# Substitutions in a nanobody modelled against a DRBM domain-containing protein

A loop tyrosine, met by side chains from both CDR1 and CDR2 of the starting nanobody, marks this site on the DRBM domain-containing protein of Serendipita vermifera MAFF 305830. Structures and outcomes alike come from computation, not from an assay.

Target sequence: MSANQPTAPHIAPPNHPPDYWRQLLNALATSCNLRFRSDLEYVEEQRAWWATYHLLNPDNTNANYLGMDNGTSQDIAKEWAARQSYETLVTLIQQWTQAASQT

Starting nanobody: QVQLVESGGGLVQAGGSLRLSCAASGFTSDNYDLAWYRQAPGKEREWVAAIRIKGGGIKYADSVKGRFTISRDNAKNTVYLQMNSLKPEDTAVYYCYVLDQKAYWGQGTQVTVSA

Predicted structure:
């Protein structure tokens, strides 16, 4: 059997407190004068919520994709997606900083 | 050393279809997300679709939902964007983007949809 079958959705946040990663993501984005948005979708065949984060352009259209993840509730999905998105944003900032220093 | 190479672009009449490929090489893990972006002349780069390689999450921009399908061939480390019911406003350079410890962009492939 393939090990890549969709797994059960997350049933609890990854950390305590339950909004740990959302707080970190917001703080990091704010410190860099970046705005972002989460979008939620319930996927019936998985019986799960999916959350997706994007950075925003000045006109509020989506810019960089940050991350997505799932959960049995909206809050759980957002928190797991925020964890992925925080790691993404750290990586993007490091890469932008490194590129600027090499020019 | 991660490299992303897009292919499959071309000229097509409105209502037609194209399938774009993003071949990925040089990754040290399979725990990454892939997204497609596009940029029309004189416009800002626009996100189109994303896939979470593990877990099967997929998300589309509203402008392409129902017409575009993102998929993956695990055996070839390749992600596809099947574009159906193409419209002139889909004309753009399409880029694949991967985040895996760093952000990586492909060089892009041109899609032109004639009326």
């Amino acid at each position: 059997m393939s090990a890549n079958q969709p797994t059960a959705p997350h049933i609890a946040p990854p950390n305590h407190p339950p909004d740990y990663w959302r707080q970190l993501l917001n703080a990091l984005a704010t410190s860099c004068n970046l705005r972002f948005r989460s979008d939620l979708e319930y996927v019936e065949e998985q019986r799960a919520w999916w959350a997706t984060y994007h950075l925003l352009n000045p006109d509020n259209t989506n810019a960089n994709y940050l991350g997505m993840d799932n959960g049995t509730s909206q809050d759980i999905a957002k928190e797991w997606a925020a964890r992925q998105s925080y790691e993404t944003l750290v990586t993007l900032i490091q890469q932008w900083t490194q590129a600027a220093s090499q020019t | 050393q991660v490299q992303l190479v897009e292919s499959g672009g071309g000229l097509v009449q409105a209502g037609g279809s194209l399938r774009l490929s993003c071949a990925a090489s040089g990754f040290t893990s399979d725990n990454y997300d892939l997204a497609w972006y596009r940029q029309a002349p004189g416009k800002e780069r626009e996100w189109v679709a994303a896939i979470r390689i593990k877990g099967g999450g997929i998300k589309y921009a509203d402008s392409v939902k129902g017409r575009f399908t993102i998929s993956r061939d695990n055996a070839k480390n390749t992600v596809y964007l099947q574009m159906n019911s193409l419209k002139p406003e889909d004309t753009a350079v399409y880029y694949c983007y991967v985040l895996d410890q760093k952000a990586y962009w492909g060089q892009g492939t041109q899609v032109t949809v004639s009326a």

Numbering is sequential along each chain, without an antibody scheme, and all substitutions are in the binder. The tyrosine, target Tyr65, lies against binder Asp33, Ala35 and Ala50, while binder Tyr37 hydrogen-bonds to its backbone. CDR2 reaches the target's strands and CDR3 follows a helix. Each candidate is built on and compared with the incumbent, the best design so far.

## 1. Gly55Ser + Ile58Thr

In CDR2, Gly55 grazes target Pro6, Gln46 and Trp50, and Ile58 grazes target Met68. The variant's predicted affinity decreases sharply. No reliable pose emerges, so the cause is uncertain, though the loop may need glycine's backbone freedom at position 55.

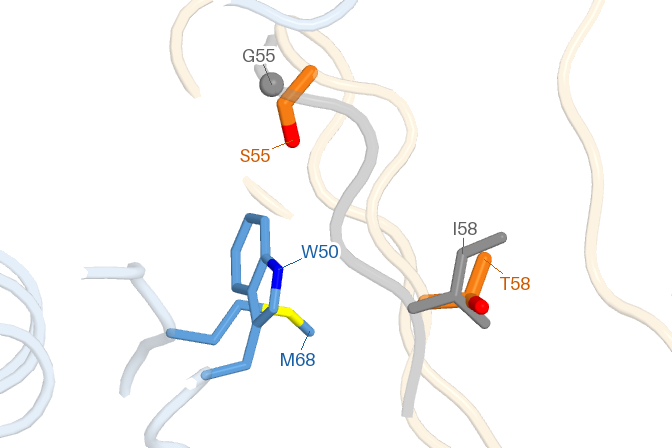
Gly55Ser + Ile58Thr overlaid on the earlier pose near target Trp50 and Met68, with old side chains gray, new ones orange and target residues blue. Here and below, any dashes link polar atoms that lie close in one sampled model; the discussion ignores those that don't recur across predictions.

## 2. Leu99Pro + Gln101Gly

In CDR3, Leu99 rests on target Thr88 and Thr91, and the Gln101 backbone hydrogen-bonds to that same Thr91. Carrying this pair, the binder is expected to attach far less firmly. It has no dependable placement. Glycine could still make the backbone bond, but may leave the loop too flexible.

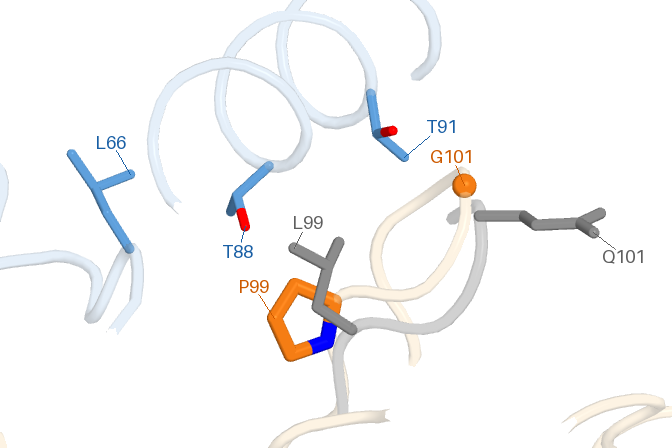
Leu99Pro + Gln101Gly overlaid on the earlier pose near target Leu66, Thr88 and Thr91.

## 3. Arg52Tyr + Lys59Asp

CDR2's Arg52 lies against target Trp50 and Met68 and hydrogen-bonds to target Gln84, while Lys59 meets target Thr52. The pair severely compromises predicted affinity. The pose is unresolved; replacing both positive side chains plausibly suits a surface bearing target Glu41 and Asp69 poorly.

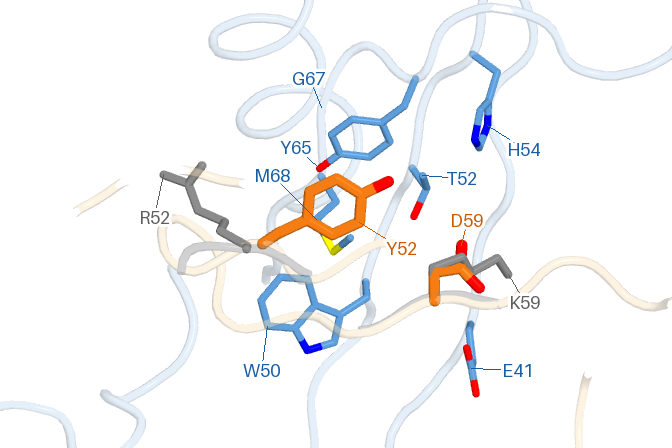
Arg52Tyr + Lys59Asp overlaid on the earlier pose near target Glu41, Trp50, Thr52 and Met68.

## 4. Arg52Asn + Gly55Gln

This candidate replaces the arginine lying on target Trp50 and Met68, along with the glycine skimming target Gln46. Its modelled affinity comes out far behind the incumbent's. No clear complex forms, perhaps because asparagine lacks arginine's reach and charge, or because glutamine restricts the loop.

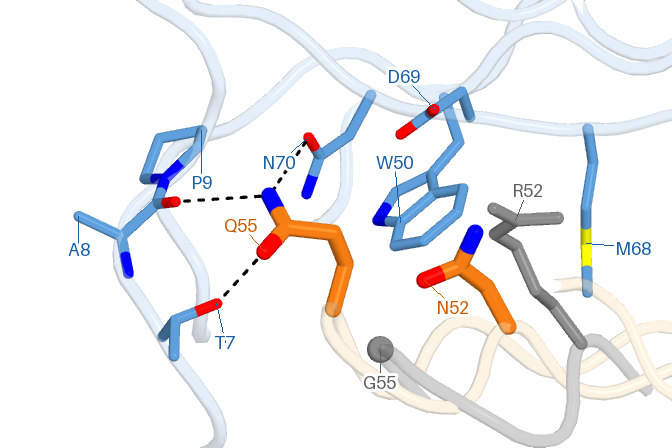
Arg52Asn + Gly55Gln with target Trp50, Met68 and Asp69.

## 5. Gly55Asp + Gly56Tyr

Both CDR2 glycines lightly touch target Gln46 and Trp50. With these substitutions in place, the binder is predicted to bind worse. Asp55 meets target Thr7 and Tyr56 meets target Asn4, but binder Ala35 leaves target Tyr65. Asp55 also sits near target Asp69, so repulsion may offset the added packing.

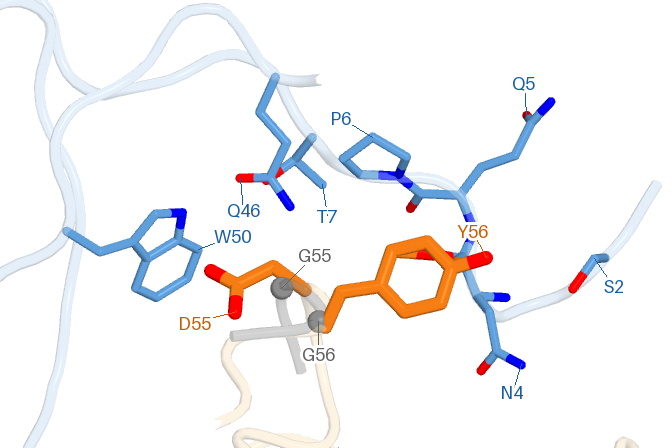
Gly55Asp + Gly56Tyr with target Asn4, Thr7, Gln46 and Trp50.

## 6. Asp33Thr + Leu99Arg

Asp33 in CDR1 touches and hydrogen-bonds to target Tyr65, and Leu99 covers target Thr88 and Thr91. Computed binding comes out much weaker than for the incumbent. There is no trustworthy pose to explain it, although a long, charged arginine may fit poorly against the helix.

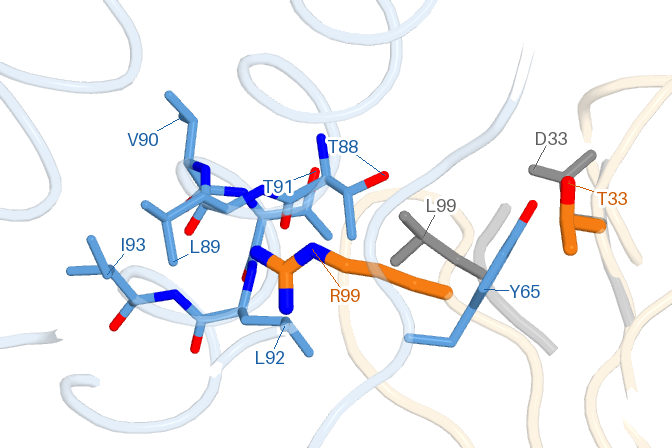
Asp33Thr + Leu99Arg overlaid on the earlier pose near target Tyr65, Thr88 and Thr91.

## 7. Asp33Ile + Lys59Phe

Hydrophobic side chains replace Asp33, the partner of target Tyr65, and Lys59, which leans on target Thr52. Predicted affinity falls steeply, and the starting design remains the incumbent. The candidate cannot be placed with confidence, possibly because neither new side chain can hydrogen-bond to this partly polar surface.

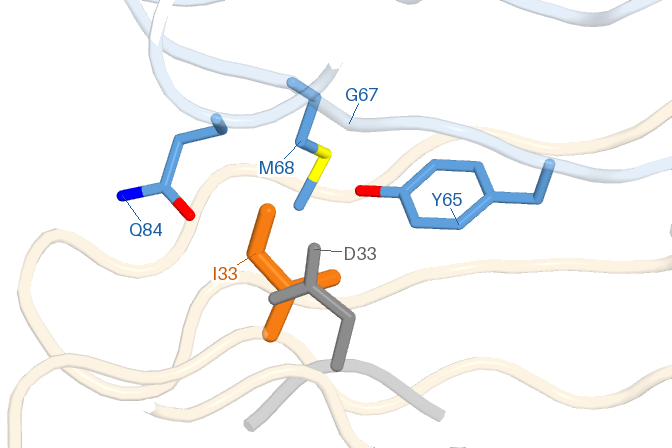
Asp33Ile with target Tyr65, Met68 and Gln84.

## 8. Lys54Ser + Leu99Pro

Lys54 in CDR2 has no consistent target contact, whereas Leu99 sits on target Thr88 and Thr91. Carrying both substitutions, the binder is expected to attach more firmly, and it becomes the incumbent.

Ser54 likewise finds no steady partner. Pro99 keeps target Thr88 and exchanges Thr91 for Tyr65. Proline rings pack well against aromatic side chains and stiffen loops, which may help here, although the serine's share is not isolated. The result also suggests that candidate 2 suffers from Gln101Gly or its pairing with proline.

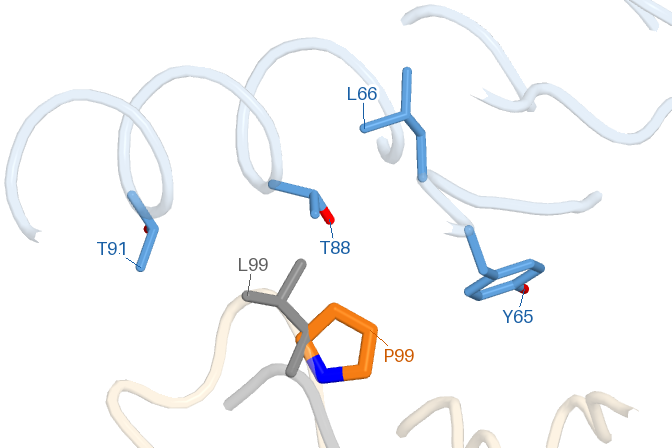
Leu99Pro with target Tyr65, Leu66, Thr88 and Thr91.

## 9. Asp33Ser + Gly57Met

Asp33 still hydrogen-bonds to target Tyr65, and Gly57 in CDR2 only skims target Trp50 and Met68. The pair boosts predicted affinity and is carried forward in the new incumbent.

Ser33 hydrogen-bonds to the backbone of target Met68, while Met57 lies across target Glu41, Trp50 and Met68. The pose shifts and engages more framework: Glu44 meets target Trp96, and Arg45 bonds to target Gln95 and, through its own backbone, target Asn64. In exchange, Arg52 leaves target Met68, and Pro99 leaves target Tyr65 and Thr88. Methionine plausibly covers a hydrophobic patch that glycine leaves open, while the small serine may let the binder settle differently. Neither can be credited alone.

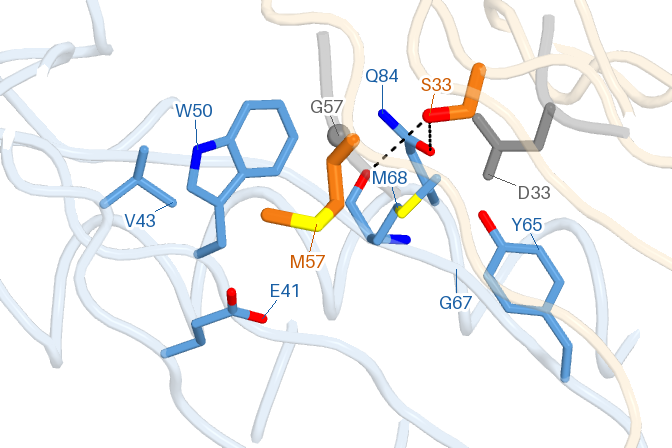
Asp33Ser + Gly57Met with target Glu41, Trp50, Tyr65 and Met68.

## 10. Ser54Thr + Gly55Asn

Ser54 now brushes target Thr7 and Trp50, and the Gly55 backbone hydrogen-bonds to target Gln46. Set against the incumbent, the candidate's modelled affinity comes out far behind. Its pose is uncertain; added bulk may distort the turn that presents this backbone bond.

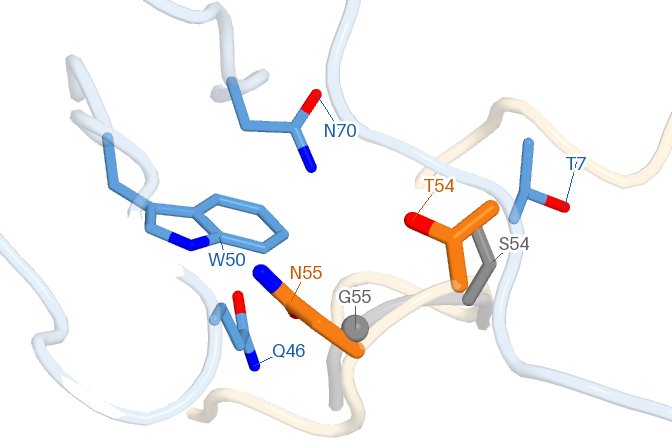
Ser54Thr + Gly55Asn overlaid on the earlier pose near target Thr7, Gln46 and Trp50.

## 11. Ser33Asp + Ile51Arg

Ser33 bonds to the backbone of target Met68, a residue that CDR2's Ile51 scarcely reaches. With this pair in place, the binder is predicted to bind much worse.

Asp33 regains target Tyr65 and bonds to target Gln84, while Arg51 stays marginal. Binder Arg52, Pro99 and Trp105 gain contacts, but the framework contacts acquired in candidate 9 disappear. Aspartate may pull the binder toward its earlier pose, or arginine may disturb a position usually buried in the nanobody fold.

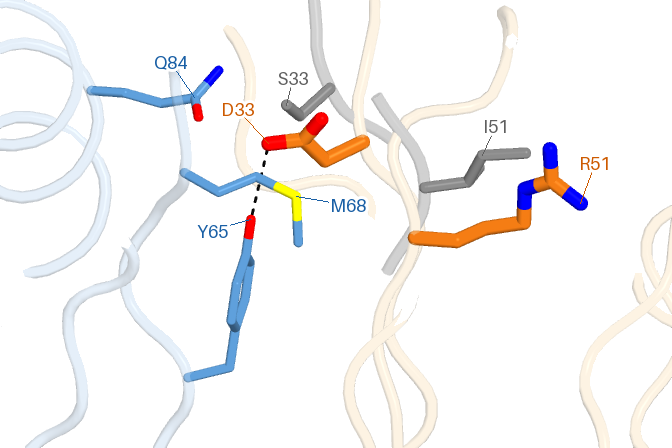
Ser33Asp + Ile51Arg with target Tyr65, Met68 and Gln84.

## 12. Ser33Tyr + Pro99Ser

Ser33 holds the target Met68 backbone, and Pro99 now rests on target Gln84. Computed binding comes out far weaker than for the incumbent. Tyr33 packs against target Gln84, Ser99 bonds to target Gln84 and Glu87, and Ser54 bonds to target Thr7. However, binder Met57, Lys59 and Tyr97 lose contacts with target Glu41, Thr52 and the Thr88 backbone, respectively. The bulky ring may lever these surfaces apart.

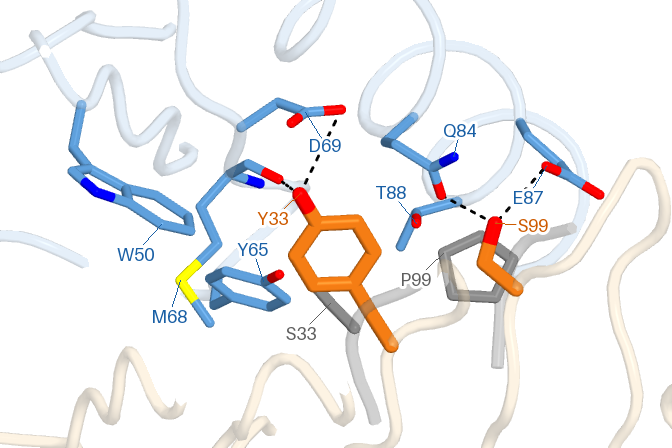
Ser33Tyr + Pro99Ser with target Met68, Gln84 and Glu87.

## 13. Ser33Tyr + Ser54Asp

The first serine bonds to target Met68, and the second grazes target Thr7 and Trp50. The variant's predicted affinity decreases greatly. Tyr33 bonds to target Gln84, Asp54 engages target Pro6 and the Thr7 backbone, and binder Asn74 reaches target Asn4. These mostly peripheral gains apparently cannot repay the lost links from Arg52, Met57 and Tyr97 to target His10, Glu41 and the Thr88 backbone.

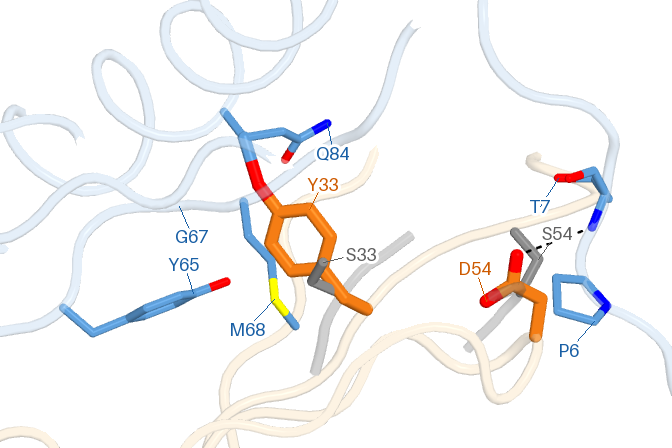
Ser33Tyr + Ser54Asp with target Pro6, Thr7 and Gln84.

## 14. Asn31Gly + Ser33Leu

In CDR1, Asn31 lies against target Thr7 and Ser33 bonds to target Met68. Carrying these substitutions, the binder is expected to attach much less firmly. No convincing pose results. Glycine removes a packing side chain and leucine removes a hydroxyl, and either loss could contribute.

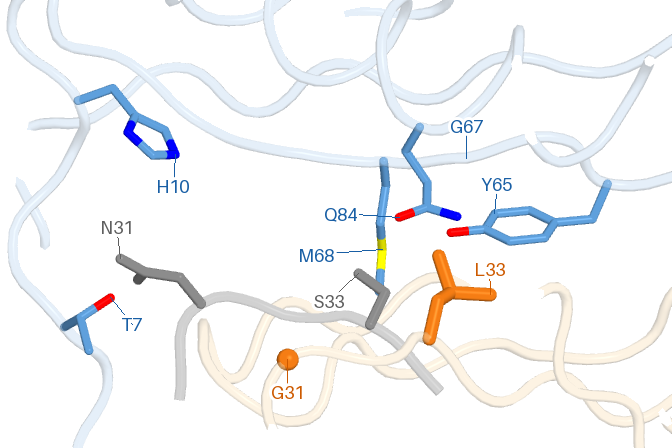
Asn31Gly + Ser33Leu with target Thr7, Tyr65 and Met68.

## 15. Arg52Pro + Ser54Met

Arg52 now forms a salt bridge with target Asp69, bonds to target His10 and lies on target Trp50, which Ser54 brushes. The pair heavily compromises modelled affinity. The complex is poorly defined, plausibly because proline offers neither arginine's charge nor its hydrogen bonds and may reshape CDR2.

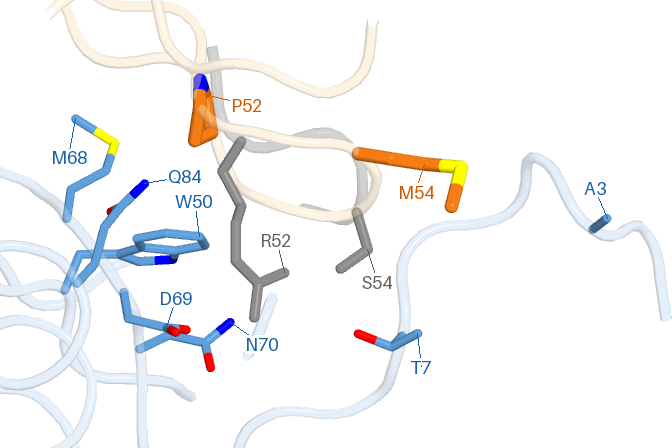
Arg52Pro + Ser54Met with target Thr7, Trp50 and Asp69.

## 16. Ser33Pro + Asp100Glu

Ser33 bonds to target Met68, while the backbone of CDR3's Asp100 bonds to target Glu87. The candidate's predicted affinity comes out far behind the incumbent's. Pro33 touches target Gln84, Glu100 has no stable partner, and Arg52 and Met57 lose target His10 and Glu41. Giving up hydrogen bonds in both loops may loosen the wider interface.

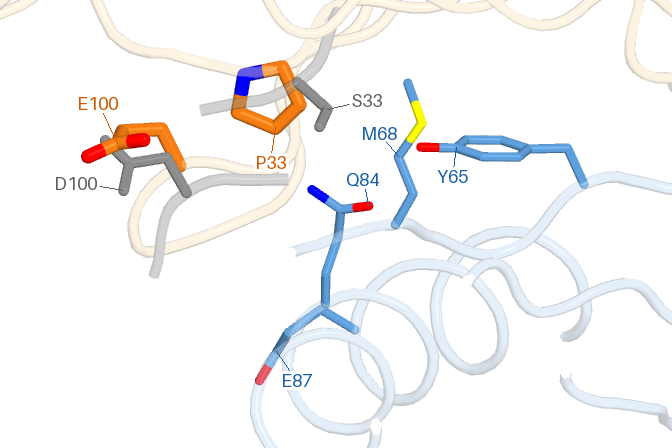
Ser33Pro + Asp100Glu with target Met68, Gln84 and Glu87.

## 17. Ser33Leu + Ile51Tyr

Both original residues meet target Met68, Ser33 by a hydrogen bond and Ile51 only faintly. With this pair in place, the binder is predicted to bind far worse. Leu33 packs against target Tyr65 and Met68, while Tyr51 remains marginal. Lys59 and Pro99 gain packing, but Arg52 and Met57 again lose target His10 and Glu41. Hydrophobic contact seems a poor replacement for the serine's bond, though Tyr51 may also strain the fold.

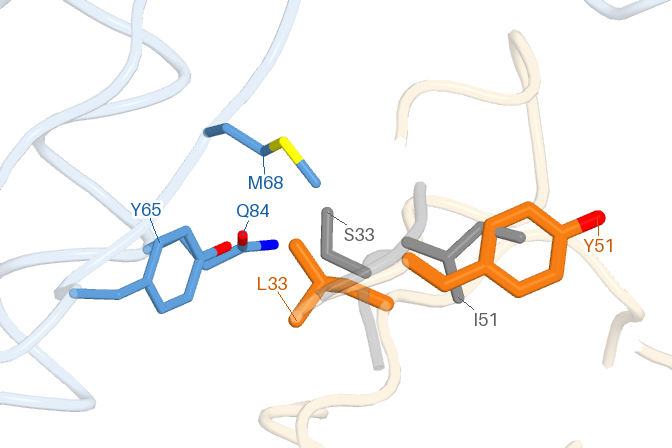
Ser33Leu + Ile51Tyr with target Tyr65, Met68 and Gln84.

## The final design and what the target favors

The best design is candidate 9, which carries Asp33Ser + Lys54Ser + Gly57Met + Leu99Pro. It is predicted to bind far better than the start, with a confidently modelled interface.

Final sequence: QVQLVESGGGLVQAGGSLRLSCAASGFTSDNYSLAWYRQAPGKEREWVAAIRISGGMIKYADSVKGRFTISRDNAKNTVYLQMNSLKPEDTAVYYCYVPDQKAYWGQGTQVTVSA

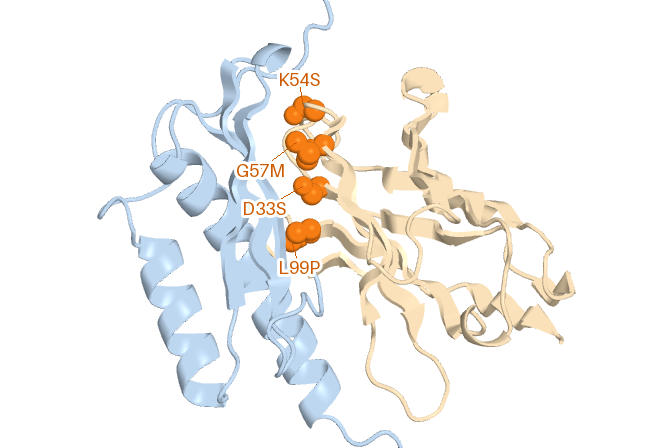
The final complex, with the target pale blue, the binder pale orange and side chains that differ from the start as orange spheres.

The predictions favor a binder that surrounds target Tyr65 with small Ala35 and Ala50 and aromatic Tyr37 and Trp47. Along the target helix from Gln84 to Trp96, binder Tyr97, Pro99, Ala103 and Trp105 supply packing, the Asp100 and Gln101 backbones bond to target Glu87, and framework Glu44 and Arg45 hold the far end.

At binder position 33, they favor a small hydroxyl side chain that can reach the target Met68 backbone. In CDR2 they favor a flexible hydrophobic residue at 57 over target Trp50 and Met68, serine at 54, glycine at 55, and positive charges at 52 and 59 to pair with target Asp69 and Glu41.

They disfavor candidates that remove those charges, give position 55 a side chain, enlarge Ile51, put glycine at 101, or replace Ser33 with a bulky, rigid or acidic residue. Because every substitution is tested in a pair, these single-position preferences remain inferences.